# Reading mutations in a minibinder against an SCP2 domain

The starting design was an 86-residue minibinder with an N-terminal loop followed by three helices. The model could not place it reliably on its target, an SCP2 domain-containing protein.

Target sequence: MSAFTDTDEVYEYIGKIFEVAVAEPAFIEATKDTGLIVLLKQTNPDATILVDFPGQRVLFGEAAAGERSSVLLRMSSDNSNRFWQGRLNFTLAMAQGKVKLEGKRTLALKLLPLTAPLFDTYKKILQAADRDDLIVG

Starting binder sequence: NFSFPQTADDMEDGLRALRRYLRRFQRENPGASRRIKRHVRRLIRRINRSIAAVRRQRGAPDLTDLRREVQRNQEGILRLLQLADQ

Predicted structure:
Amino acid sequence: MSAFTDTDEVYEYIGKIFEVAVAEPAFIEATKDTGLIVLLKQTNPDATILVDFPGQRVLFGEAAAGERSSVLLRMSSDNSNRFWQGRLNFTLAMAQGKVKLEGKRTLALKLLPLTAPLFDTYKKILQAADRDDLIVG
Amino acid sequence: NFSFPQTADDMEDGLRALRRYLRRFQRENPGASRRIKRHVRRLIRRINRSIAAVRRQRGAPDLTDLRREVQRNQEGILRLLQLADQ
């Protein structure tokens, strides 16, 4: 059973941290001229998120599914929540089949170090929404 | 399950998962270059040594060196993926 109530909550919180990430100077610099567009397909609840780093935008649902992407990332919505709190080891999760990364994987993998500074920001988003029950650990 | 490796048991479980991933990579990529195949064999050998080290030090009070071993093996997987994508 997912800790998220529905797909709209995934878009609200997971979408929000990606909106922060695409505007973050370190991400802008690292993705400059790369064409990196990540299609994130989450499950339970189902969610489709497109993260367009060159365009500095995030799309959801059918709008996201209709766009071209360079990387496909699949994981559960609960594991996405854990990842953004620093509670998911991405490499081990890939080895365990819990995260699947397809396409131009190297581009996406280069961003992993840049996500760690945002873990506290994500937790603050959850706290501000009065959703401490989503905080792992 | 998905927590960071903090105990010796978690470290061994993680190392075994990385090894299974590499063995699966070998089965699924028989046409890989000699360089890639050699790299995978080296990673598996290193993982086997790391598992042995974890097993020898299971009751140790300080696991810092073992956590470093797990991290090095994870980095090896990431480098493998970078090589395979090129």

All structures and all shifts in binding described here were computed, and none was checked by experiment. Each mutant was built from and compared with the template, meaning the best design up to that point. Mutations always refer to the binder, and target residues are identified as such.

## The N-terminal loop and the flanking helices

Phe4Trp in the loop, together with Tyr21Thr in helix 1, was predicted to be deleterious. One mutation enlarged an aromatic side chain, while the other replaced a ring with a short, branched group less suited to a helix. Neither template nor mutant had a dependable pose, so contacts could not explain the result.

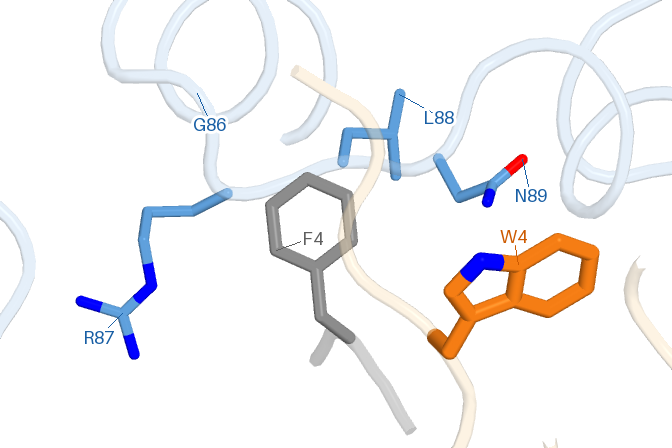
Phe4Trp near target Gly86, Arg87, Leu88 and Asn89, with the old side chain in gray, the new one in orange and target residues in blue. Throughout, dashed lines are the polar contacts of just the one model drawn; the text counts only contacts that most of the models share.

Pairing Phe4Trp with Asp85Tyr, at the end of helix 3, was predicted to be neutral. This mutant did take up a defined position. Trp4 lay against target Leu92, while Tyr85 met target Arg105 and Leu109 and hydrogen-bonded through its backbone to target Thr106. Plausible contacts did not amount to a better design, and the template stayed as it was.

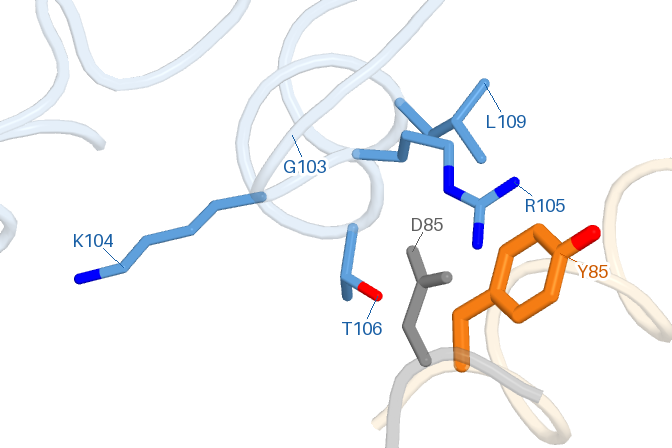
Asp85Tyr near target Gly103, Lys104, Arg105, Thr106 and Leu109.

Tyr21Lys made the design less likely to bind, by the model. Again there was no reliable pose to inspect. Since both mutants lacking Tyr21 fared worse, its ring may have offered something that threonine and lysine could not, although only lysine was tested alone.

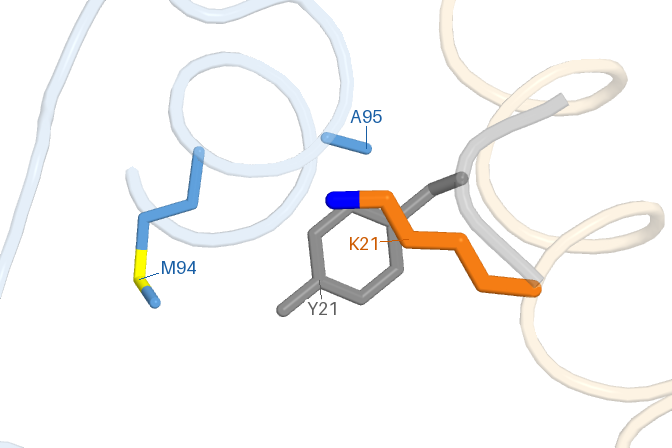
Tyr21Lys beside target Met94 and Ala95.

Phe4Gln was predicted to be strongly beneficial, and this mutant became the template. The binder now had a defined pose, yet Gln4 only grazed target Asn89, so its own contact hardly explained the gain. Perhaps this loop position remained largely exposed to water, where a polar amide is more comfortable than a hydrophobic ring.

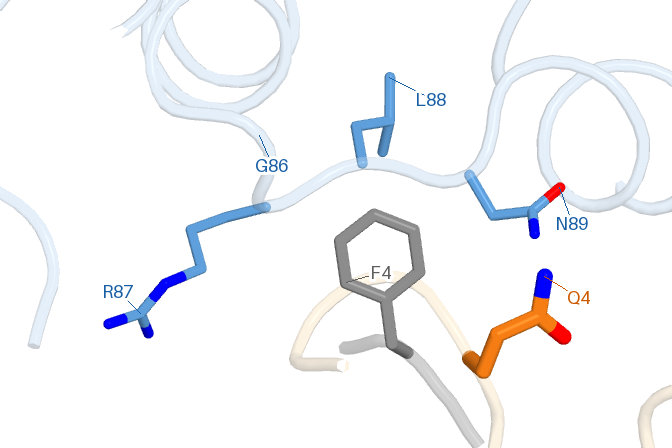
Phe4Gln beside the target loop from Gly86 to Asn89.

Leu81Phe, in helix 3, was predicted to be deleterious and was not kept. Leucine had rested against target Leu109. The ring reached target Met94 as well, and binder Asp85 gained a hydrogen bond to the backbone of target Arg105. However, binder Phe2 lost target Arg87, and binder Pro5 and Gln74 both lost target Leu92. The larger side chain may have improved its local fit by tilting the binder away elsewhere.

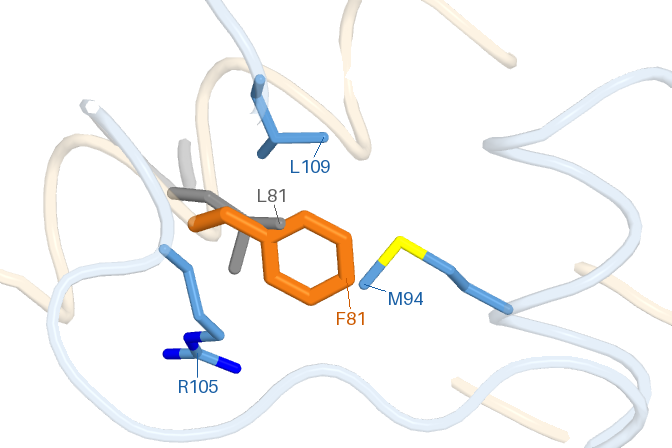
Leu81Phe among target Met94, Arg105 and Leu109.

With Phe2Gln, the design was more likely to bind, by the model. The phenylalanine had leaned on target Arg87, whereas glutamine only brushed target Gly86 and Arg87, and neighboring binder Ser3 came into contact with that arginine. Removing the ring may have let the loop settle more closely. The template now carried Gln2 and Gln4.

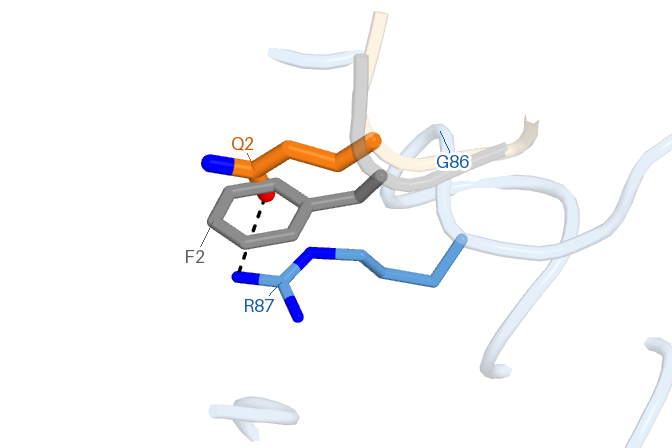
Phe2Gln next to target Gly86 and Arg87.

## Facing the target's Gly86 to Gln96 stretch

Ala17Pro was predicted to be strongly deleterious. Ala17 had made glancing contact with target Ala95 and Gln96, and the mutant could no longer be placed reliably. Proline lacks the backbone amide hydrogen that a helix needs, so distortion of helix 1 was a likelier cause than the loss of those light contacts.

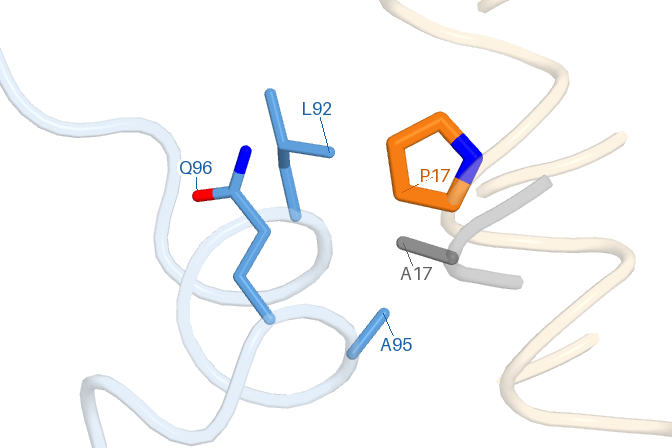
Ala17Pro near target Leu92, Ala95 and Gln96.

Gln4Leu combined with Leu81Phe left the design far less likely to bind, by the model. Leu4 skimmed target Asn89 just as glutamine had, and Phe81 again added target Met94, but binder Ser3 lost its contact with target Arg87. The drop was larger than for Leu81Phe alone, consistent with a preference for polarity at position 4. The templates differed, however, so the comparison was only suggestive.

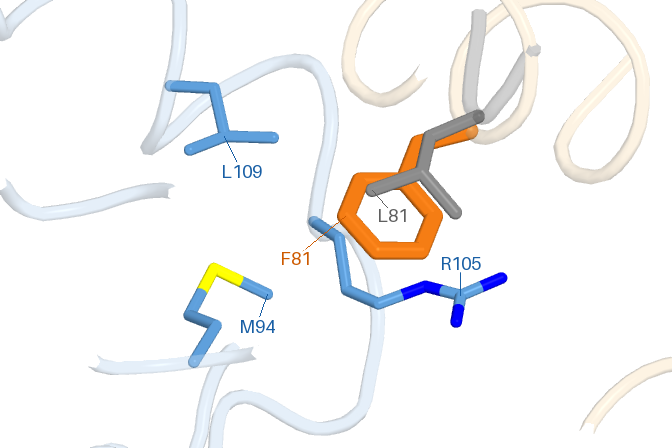
Leu81Phe with target Met94, Arg105 and Leu109.

The double mutant Gln2Met and Ile77Gln was predicted to be strongly deleterious. In the template, Gln2 lay lightly against target Gly86 and Arg87, and Ile77 in helix 3 pressed against target Thr91. The mutant had no trustworthy pose. Losing a nonpolar contact at position 77 was a plausible cause, but it could not be separated from losing the amide at position 2.

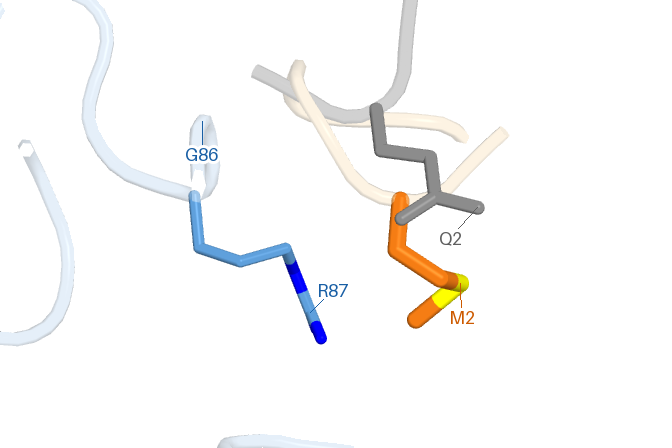
Gln2Met next to target Gly86 and Arg87.

Ser3Pro made the design far more likely to bind, by the model, and was carried forward. Serine had contacted target Arg87, Leu88 and Asn89. Proline kept these partners, added target Gly86 and formed a hydrogen bond from its backbone to target Asn89. The gain came even though binder Asp85 lost a hydrogen bond to target Thr106. Proline restricts backbone motion and probably held the loop in a shape that matched the target. The contrast with Ala17Pro showed how much a residue's effect can depend on the backbone around it.

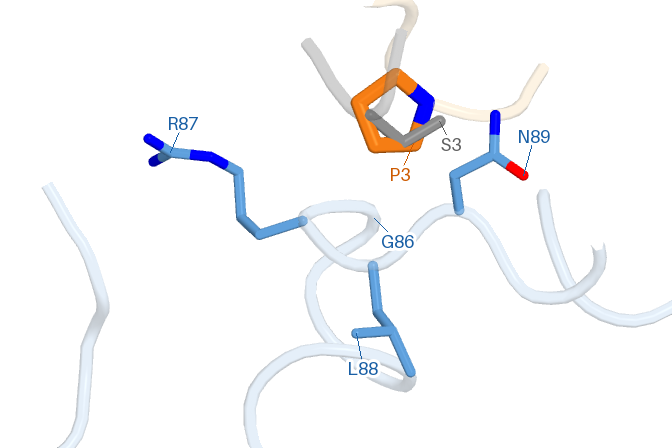
Ser3Pro alongside target Gly86, Arg87, Leu88 and Asn89.

## The ends of the interface and the surface beyond

Asp85Glu was predicted to be neutral, so aspartate stayed. Asp85 already formed a salt bridge with target Arg105 and touched target Thr106. The longer glutamate kept the salt bridge and added hydrogen bonds to the backbone of both residues and to the threonine's side chain, while binder Tyr21 gained contact with target Met94. The cost of ordering a more flexible side chain may have offset these additions.

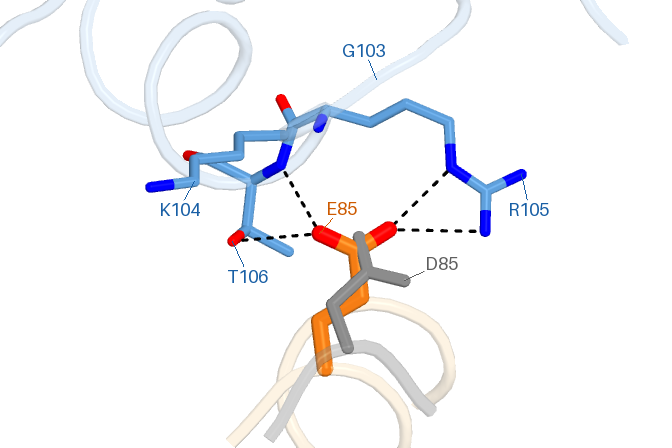
Asp85Glu near target Gly103, Lys104, Arg105 and Thr106.

Together, Gln2Glu and Leu18Arg were predicted to be strongly deleterious. In the template containing Pro3, Gln2 sat against target Asn89 and hydrogen-bonded to the backbone of target Phe90 and Thr91, while Leu18 in helix 1 met target Leu92. The mutant lost its defined pose. Glutamate replaced a neutral amide with a charge, and arginine brought another charge to a hydrophobic contact. Either could have been responsible.

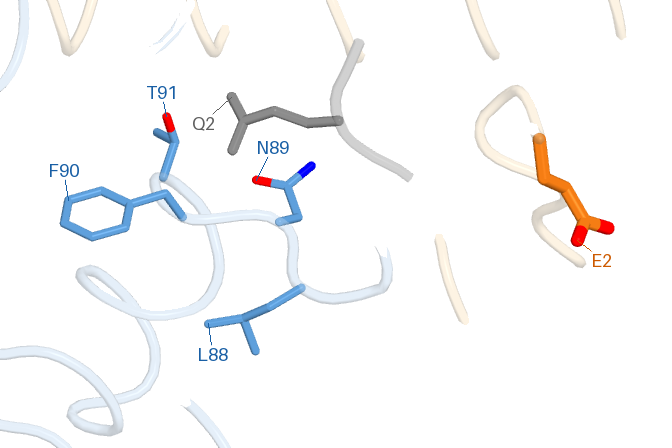
Gln2Glu, with the mutant laid onto the earlier design's pose, near target Leu88, Asn89, Phe90 and Thr91.

His39Tyr in helix 2, with Glu69Gly in helix 3, left the design about as likely to bind, by the model. Neither position touched the target consistently before or after, which probably explained the tolerance. Binder Asp85 regained its hydrogen bond to target Thr106, but the pair was not adopted.

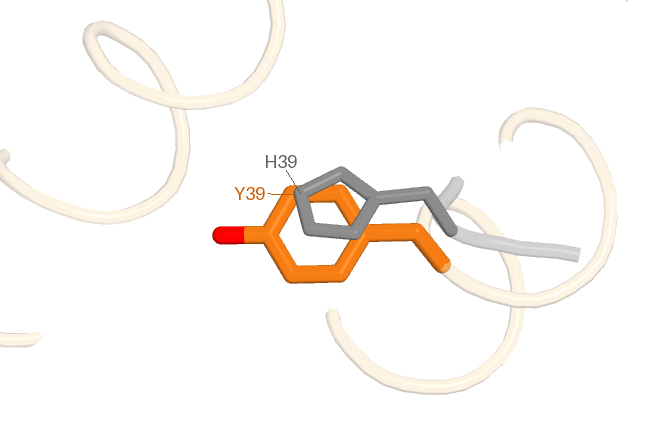
His39Tyr, with no target residue close enough to be drawn.

## Helix 3 against the target's helices

Leu81Phe, made alone on the template containing Pro3, was predicted to be deleterious. Leu81 had only just reached target Met94, Arg105, Thr106 and Leu109. The ring made fuller contact with target Met94, Arg105 and Leu109, and the Phe81 backbone hydrogen-bonded to target Thr106. Binder Asn1 also gained target Ala116, and binder Asp85 bonded to the backbone of target Arg105 and Thr106. Against this, binder Leu78 lost target Thr91. As before, the ring appeared to gain contacts at the expense of packing elsewhere.

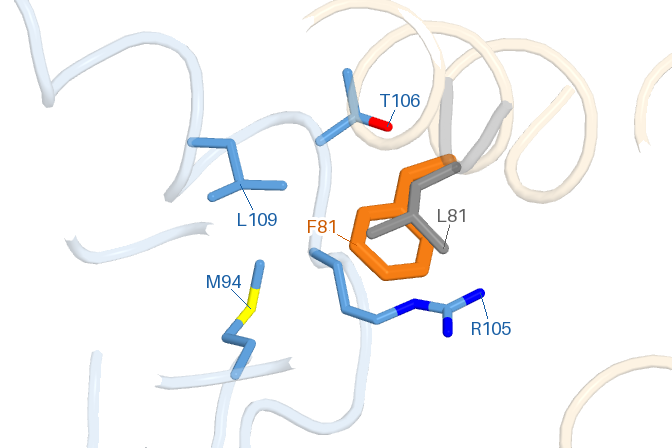
Leu81Phe among target Met94, Arg105, Thr106 and Leu109.

Ile77Phe combined with Leu81Phe was predicted to be beneficial, and both entered the template. Phe77 kept isoleucine's contact with target Thr91 and extended to target Ala95. One helical turn away, Phe81 lay against target Met94, Arg105 and Leu109. Binder Asp85 gained hydrogen bonds to the backbone of target Arg105 and Thr106 and to the threonine's side chain, and this time binder Leu78 held on to target Thr91.

Only Ile77Phe distinguished this mutant from the previous one, so it was predicted to help when Phe81 was present. The paired rings may have seated the helix more evenly. Whether Phe77 needed Phe81 remained unknown, because it was never tried alone.

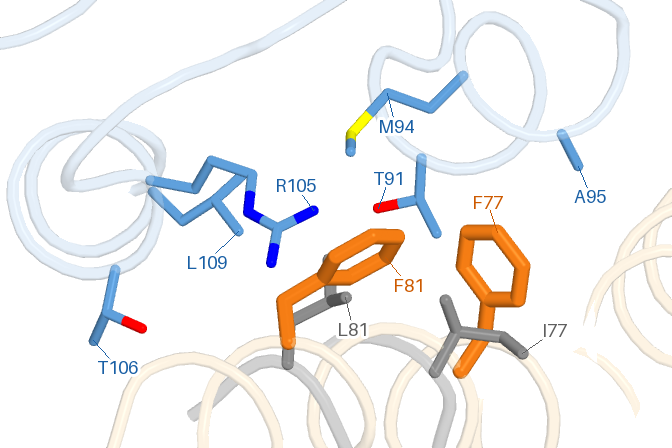
Ile77Phe and Leu81Phe facing target Thr91, Met94, Ala95, Arg105, Thr106 and Leu109.

Phe77Ser made the design far less likely to bind, by the model. The ring had covered target Thr91 and Ala95, and with serine no reliable pose remained. Like the earlier mutant containing Ile77Gln, this suggested that the position needed nonpolar bulk.

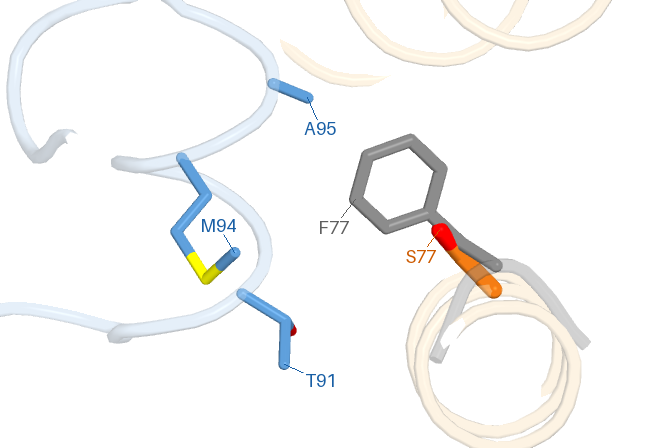
Phe77Ser opposite target Thr91, Met94 and Ala95.

## The interface as a whole

The best design overall carried Phe2Gln, Ser3Pro, Phe4Gln, Ile77Phe and Leu81Phe. By the model, it was far more likely to bind than the starting design, and its interface was predicted with confidence.

Final binder sequence: NQPQPQTADDMEDGLRALRRYLRRFQRENPGASRRIKRHVRRLIRRINRSIAAVRRQRGAPDLTDLRREVQRNQEGFLRLFQLADQ

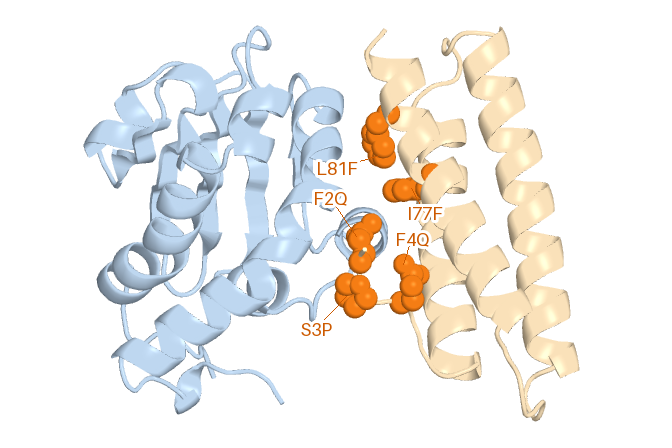
The whole final complex, with the target in pale blue, the binder in pale orange and side chains that differ from the start as orange spheres.

Along the target's Gly86 to Thr91 segment, the predictions favored a binder loop with polar side chains and a restrained backbone. Gln2 supplied hydrogen bonds to target Phe90 and Thr91, Pro3 fitted against target Gly86 to Asn89, and position 4 did best as glutamine.

Across the target's helices, they favored mostly nonpolar packing. Binder Pro5 and Leu18 met target Leu92, Tyr21 met target Ala95, and Leu78 spanned target Thr91 and Leu109. Position 77 did best with an aromatic ring over target Thr91 and Ala95, and Phe81 was favored only in its company. Polar links completed the modelled interface, with binder Gln74 hydrogen-bonded to target Asn89 and an acidic residue at position 85, either aspartate or glutamate, paired with target Arg105.

The predictions argued against proline at position 17 in helix 1, replacing Tyr21 with a non-aromatic polar residue, hydrophobic bulk at position 4 and a polar residue at position 77. Charges at positions 2 and 18 were also disfavored, at least in combination. Added contacts alone were a poor guide, so each needed weighing against what the rest of the interface gave up.